The binder covers a patch of the target, a bacterial DUF4258 domain-containing protein, where strands lie beside a helix and acidic loops. The strands offer nonpolar side chains mixed with arginines, and the helix carries charges of both signs.

Target sequence: MTFELTKHAREVLDERQIPIEWVERTMISPELRLPDPDDPDIERRFLRIPEFEGRVLRVAVNNKVVPELVISVFFDRNMRNKL

Starting binder, a 79-residue minibinder: SRKIREIRQRKKNLAQIKKDVLKNGEPKNMPPVVAKLWKKQSKLLAQGKLDDADQLLSQMYENILIRKHKGQRELKALQ

Here is the predicted structure of the unmutated complex.
Amino acid sequence: MTFELTKHAREVLDERQIPIEWVERTMISPELRLPDPDDPDIERRFLRIPEFEGRVLRVAVNNKVVPELVISVFFDRNMRNKL
Amino acid sequence: SRKIREIRQRKKNLAQIKKDVLKNGEPKNMPPVVAKLWKKQSKLLAQGKLDDADQLLSQMYENILIRKHKGQRELKALQ
Repeated sequence: MTFELTKHAREVLDERQIPIEWVERTMISPELRLPDPDDPDIERRFLRIPEFEGRVLRVAVNNKVVPELVISVFFDRNMRNKL
Repeated sequence: SRKIREIRQRKKNLAQIKKDVLKNGEPKNMPPVVAKLWKKQSKLLAQGKLDDADQLLSQMYENILIRKHKGQRELKALQ
């Protein structure tokens, strides 16, 4: 897997105990990819996490750098049942 | 009881997200979309709608981090 996380994204994973494996799956095999409406370098990727009650993990990534850079990670309640 | 501990933990998590938003935000440069979400989440918190408030605060934090990253890219491009 070839992506990096910002310091803030790493802190969120640690604080909220989000396994890196869930981020990896979301980066590799998202169910939905949407561009950020304001920043053309940013894409949002979404994946249901069966291990966590089917909650949807949302990852904001800069896909214009190599390796790709994860900016933000959280569980998106509004996307639940929409994928 | 367990219900009360869960509510206290949810409030603590919301307070931490709120702190992260304020710490990483640029108050004088807060975009209108972020300011609108801040007002809406405050109303939801006052109503006790903790999950909805958490959603909006998380969206605000994402927006702030994206904008911070954009500024860093723009500054680097000038060097």

Every structure and binding effect described here is inferred by computation, and none has been measured.

The binder works mainly through its third helix. At one end, its D51 and Q55 meet target R77. In the middle, its S58, Q59 and E62 gather around target F74, and at the far end its R73 reaches target D39 and D41. Each mutant is made from the best design so far, the incumbent, and judged against it.

Computed for Y to R at position 61: essentially unaltered binding to the target. This third-helix tyrosine only grazes target H8 and V12. Arginine forms a salt bridge with target E15 but also approaches the positive target R16, which now pairs with binder D54. Attraction and repulsion may offset each other, and the start remains the incumbent.

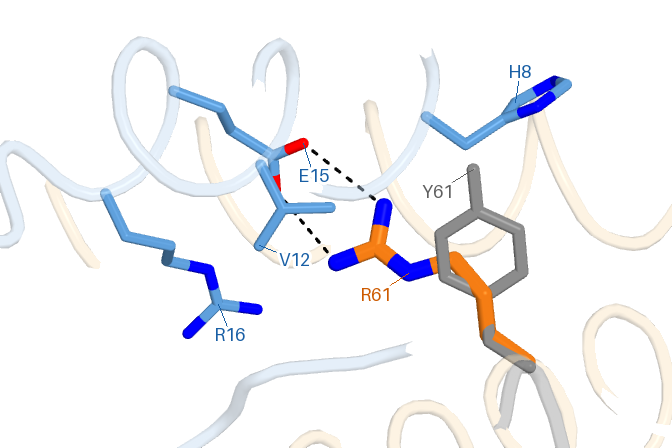
Y to R at position 61, with the old side chain gray, the new one orange, and target H8, V12, E15 and R16 blue. In every panel, a dashed line is a polar contact in that particular model; the text goes by what most predictions agree on, which may be fewer bonds.

Our model suggests that D to T at position 51 has little effect on recognition of the target. Threonine still rests against target R77 but gives up the aspartate's salt bridge to it, so that bridge appears dispensable. The mutation is not kept.

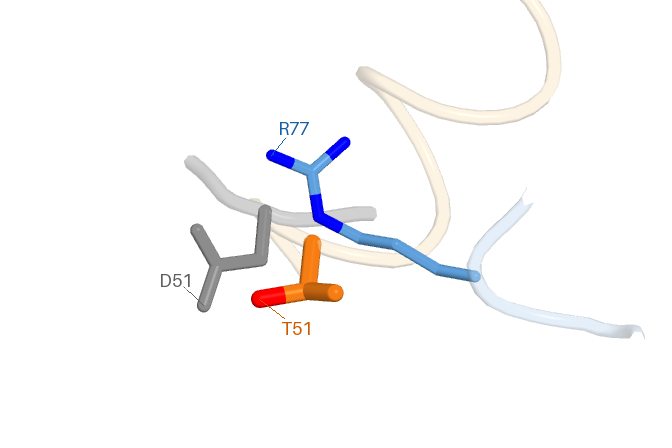
D to T at position 51, beside target R77.

Consider K to T at position 68, which is predicted to leave binding much as it is. The lysine, late in the third helix, just brushes target H8, and threonine makes no lasting contact. There seems to be little to lose here, and K68 stays.

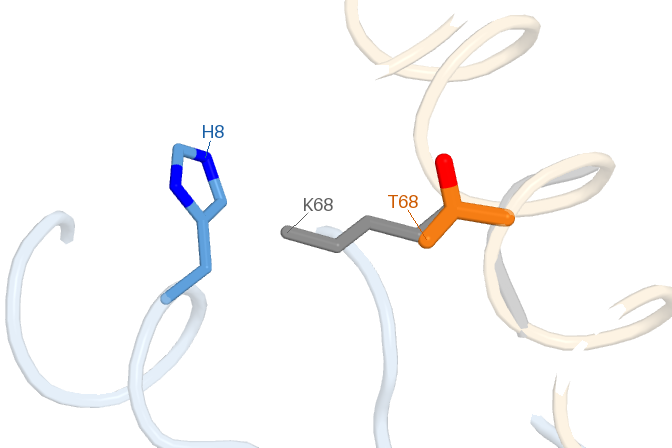
K to T at position 68, with target H8.

If we introduce R to H at position 73, what we see in the model is looser binding. Arginine forms salt bridges with target D39 and D41, whereas histidine holds on to nothing. Being shorter and mostly neutral, it is probably a poor partner for this acidic loop. We keep R73.

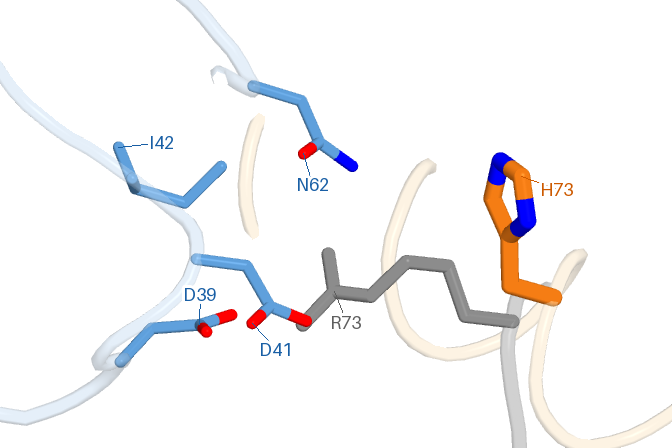
R to H at position 73, with target D39, D41, I42 and N62.

With S to D at position 58, predicted affinity comes out about even with the incumbent's. Both side chains lie against target F74, and aspartate adds a salt bridge to target R16. Meanwhile the bridge from binder D51 to target R77 disappears, which may cancel the gain. Serine stays.

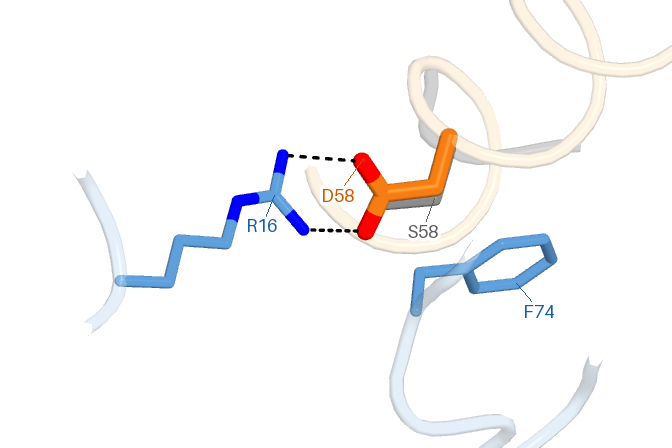
S to D at position 58, with target R16 and F74.

Computed for E to I at position 62: far weaker binding to the target. The glutamate sits over the target's strands, touching A60, S72 and F74 and pairing with R58. The mutant cannot be placed reliably, so we have no new contacts to read. Plausibly, a branched, wholly nonpolar side chain is ill suited to a site bordered by arginine. We retain E62.

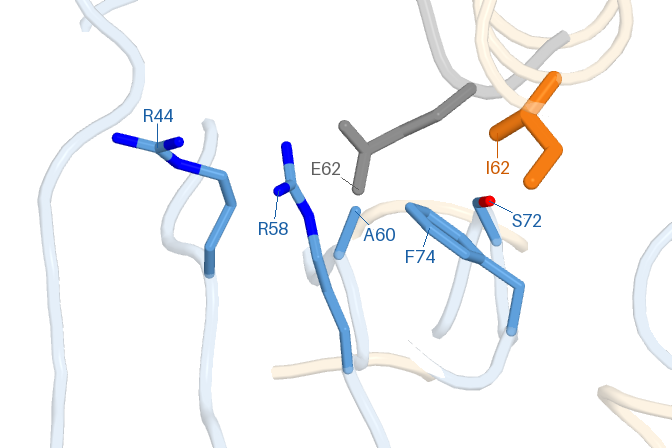
E to I at position 62, overlaid on the earlier design's pose, with target R44, R58, A60, S72 and F74.

Our model suggests that G to K at position 25 enhances recognition of the target. Neither residue, in this binder loop, makes steady contact with the target. Elsewhere, binder D52 takes over from D51 in pairing with target R77, binder I17 leaves target R16, and binder D20 no longer sits near the like-charged target E15. Replacing a flexible glycine might alter the loop, but the contacts do not settle the cause. This mutant becomes the incumbent.

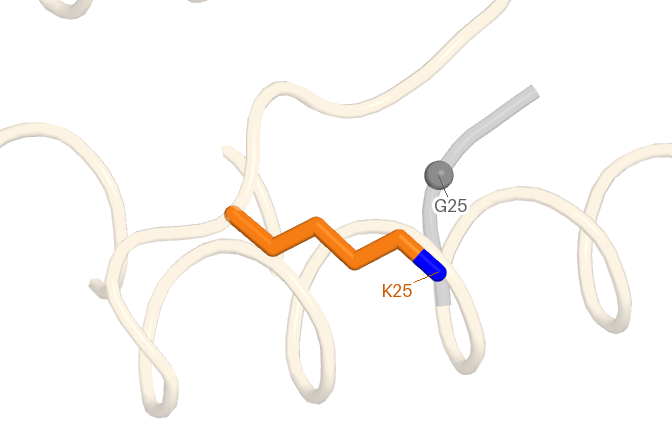
G to K at position 25, with the old binder overlaid on the new pose and no target residue near enough to draw.

Consider Q to N at position 55, which is expected to make little difference to binding. Glutamine hydrogen-bonds to target D76 and the backbone of target R77. Asparagine keeps both bonds and adds one to target N78, so either amide seems to serve. The incumbent stands.

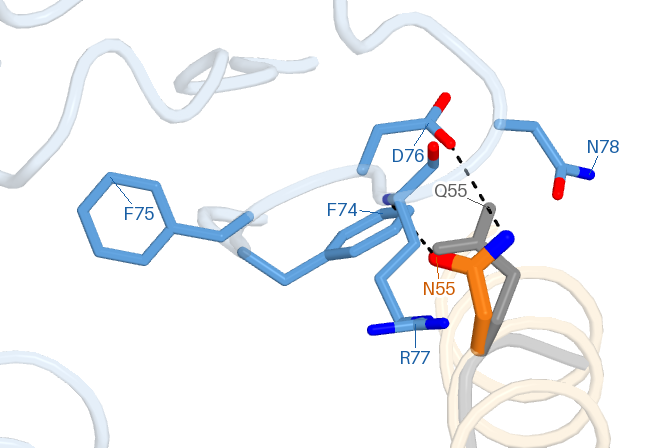
Q to N at position 55, with target F74 through N78.

If we introduce D to E at position 52, the prediction is steady binding. The aspartate's salt bridge with target R77 dwindles to a glancing touch, although the charge is unchanged. That bridge apparently contributes little, and the mutation is set aside.

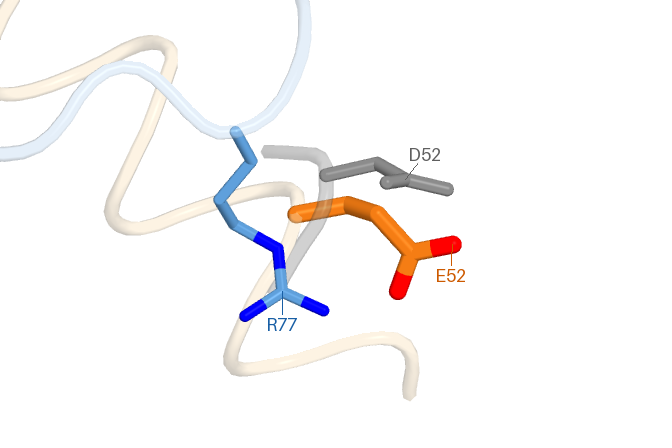
D to E at position 52, beside target R77.

The modelled affinity of the mutant with E to Y at position 62, set against the incumbent, comes out roughly even. In the incumbent, glutamate pairs with target R44 and R58. Tyrosine loses those salt bridges but lies against both arginines, still covers target A60, S72 and F74, and hydrogen-bonds to target D36 and R44. Recalling isoleucine, we infer that reach and a polar tip matter more here than charge. E62 remains.

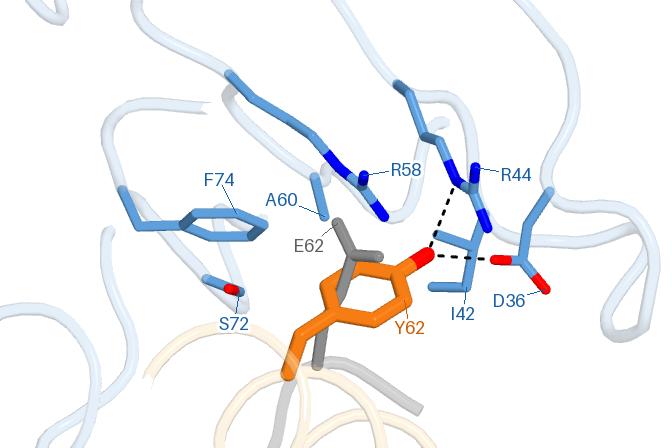
E to Y at position 62, with target D36, R44, R58, A60, S72 and F74.

Computed for D to Q at position 52: about the same binding to the target. Neutral glutamine loses the bridge to target R77 and finds no other stable partner, another sign that this ion pair is optional. We continue with D52.

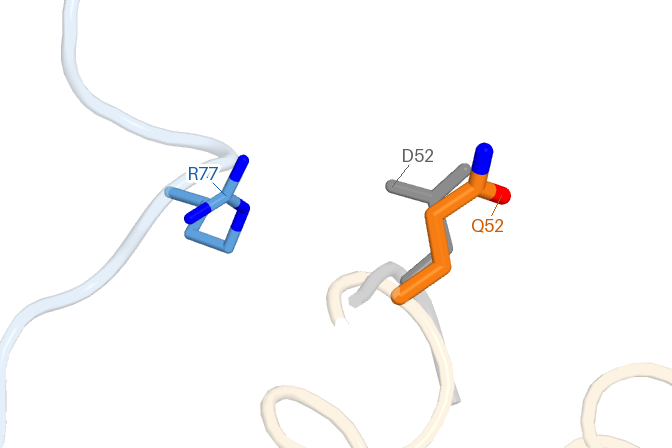
D to Q at position 52, beside target R77.

Our model suggests that H to I at position 69 scarcely affects recognition of the target. Histidine touches N62 and I71 on the target's strands, hydrogen-bonding to the former. Isoleucine keeps only the I71 contact, so nonpolar packing may be enough at this spot. The incumbent is unchanged.

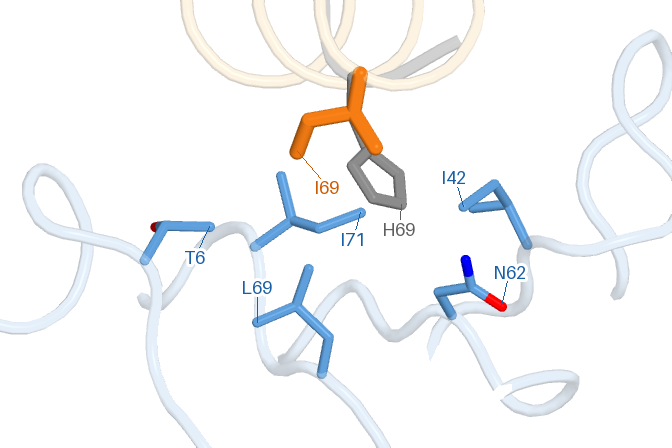
H to I at position 69, with target T6, I42, N62, L69 and I71.

Consider I to F at position 66, which is predicted to worsen binding greatly. The isoleucine nestles against target I42, a match of two nonpolar side chains. No trustworthy arrangement of the complex emerges with phenylalanine, perhaps because its rigid ring is too large for the space. We keep I66.

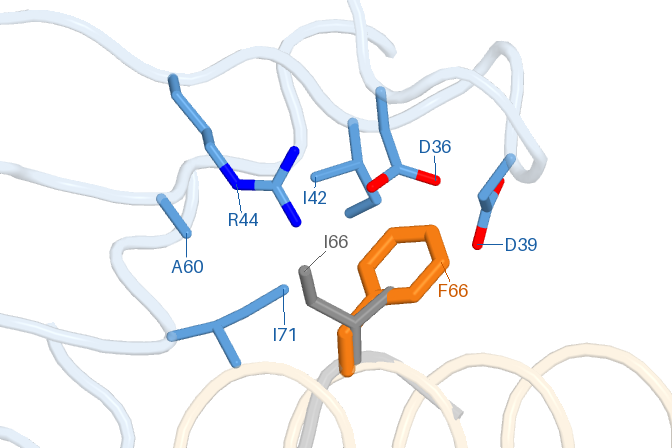
I to F at position 66, overlaid on the earlier design's pose, with target D39, I42, R44, A60 and I71.

If we introduce R to P at position 67, we can expect much looser binding. Arginine forms a salt bridge with target D38, while the proline mutant has no dependable placement. Beyond removing the charge, proline lacks a backbone amide hydrogen and probably distorts the helix that carries the interface. R67 stays.

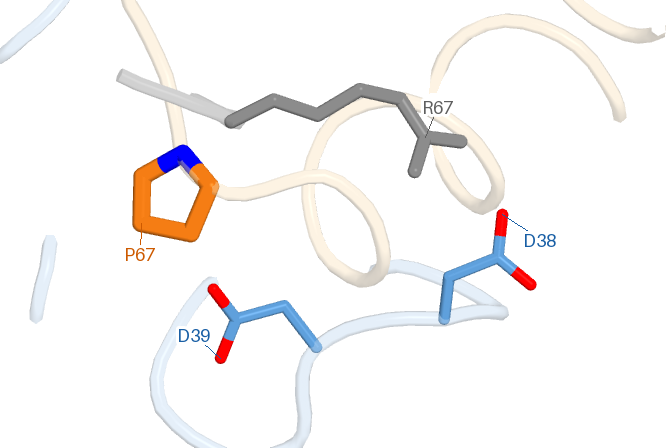
R to P at position 67, overlaid on the earlier design's pose, with target D38 and D39.

With R to E at position 10, computed affinity comes out about level with the incumbent's. This first-helix position has no persistent target contact with either residue, which likely explains why even a charge reversal is tolerated. It is not carried forward.

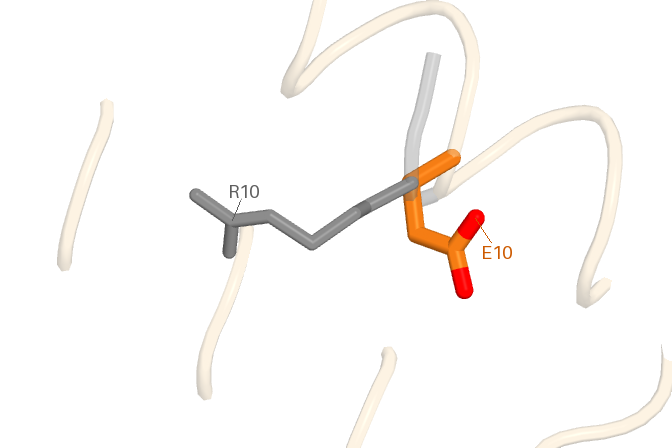
R to E at position 10, with no target residue near enough to draw.

Computed for L to A at position 65: tighter binding to the target. Alanine touches target H8, as leucine does. Binder Y61 now settles against H8 too, and binder K18 pairs with target E11, while the bridge from binder R67 to target D38 is lost. The smaller side chain may let the binder sit more comfortably against the target's helix. This mutant, which also carries K25, becomes the incumbent.

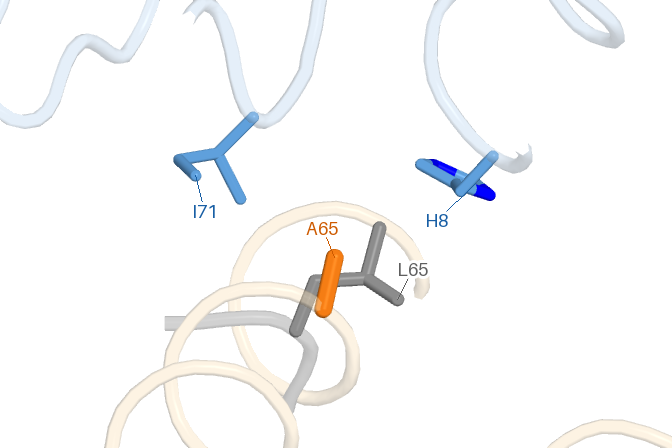
L to A at position 65, with target H8 and I71.

Our model suggests that Y to R at position 61, made on this incumbent, enhances recognition of the target. Arginine preserves the tyrosine's contact with target H8 and adds a salt bridge to target E15, though it remains near target R16 and binder K18 loses a hydrogen bond to H8. In the starting design the same mutation is neutral, and the arginine does not rest on H8. The changes at positions 25 and 65 may position it better, although we cannot separate their roles. We adopt the mutation.

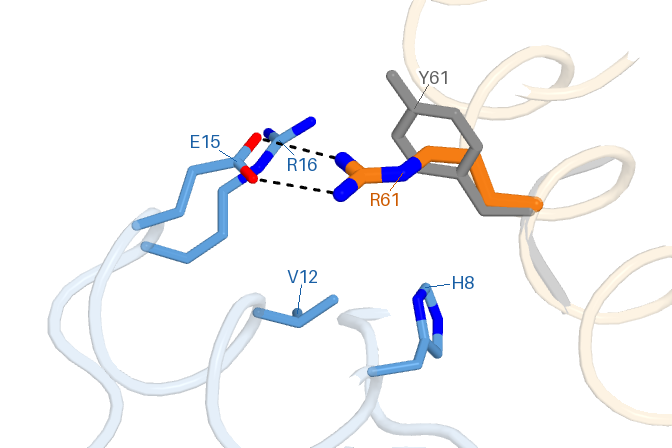
Y to R at position 61, with target H8, V12, E15 and R16.

The best design overall combines G to K at position 25, L to A at position 65 and Y to R at position 61. It is predicted to bind far better than the start, and its interface is modelled with confidence.

Final sequence: SRKIREIRQRKKNLAQIKKDVLKNKEPKNMPPVVAKLWKKQSKLLAQGKLDDADQLLSQMRENIAIRKHKGQRELKALQ

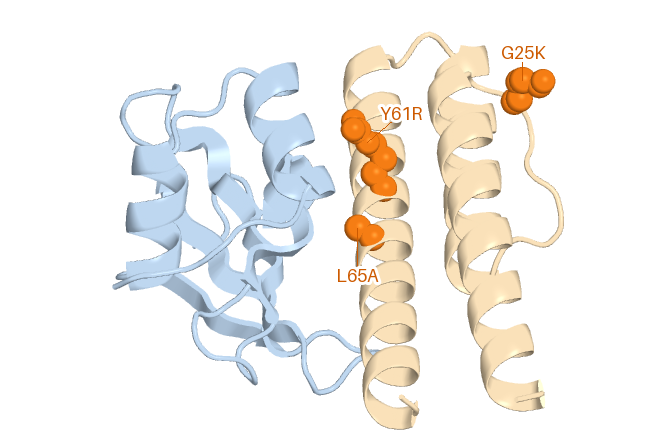
The whole final complex, with the target pale blue, the binder pale orange and the side chains that differ from the start as orange spheres.

For this target, the predictions favor an unbroken helix laid across the strands. At its center, binder position 62 suits a long side chain with a polar tip, glutamate or tyrosine, beside target R58 and F74. Position 66 suits a compact nonpolar residue such as isoleucine against target I42, and position 73 an arginine facing target D39 and D41. Toward the target's helix, the preference is for a small alanine at 65 and, with that alanine and the loop lysine at 25 in place, an arginine at 61 reaching target H8 and E15.

There is more freedom elsewhere in the binder: either amide serves at 55, histidine or isoleucine serves at 69, and the salt bridges from 51 or 52 to target R77 look optional. The predictions warn against isoleucine at 62, a bulky phenylalanine at 66, proline within the helix at 67, and trading the arginine at 73 for histidine.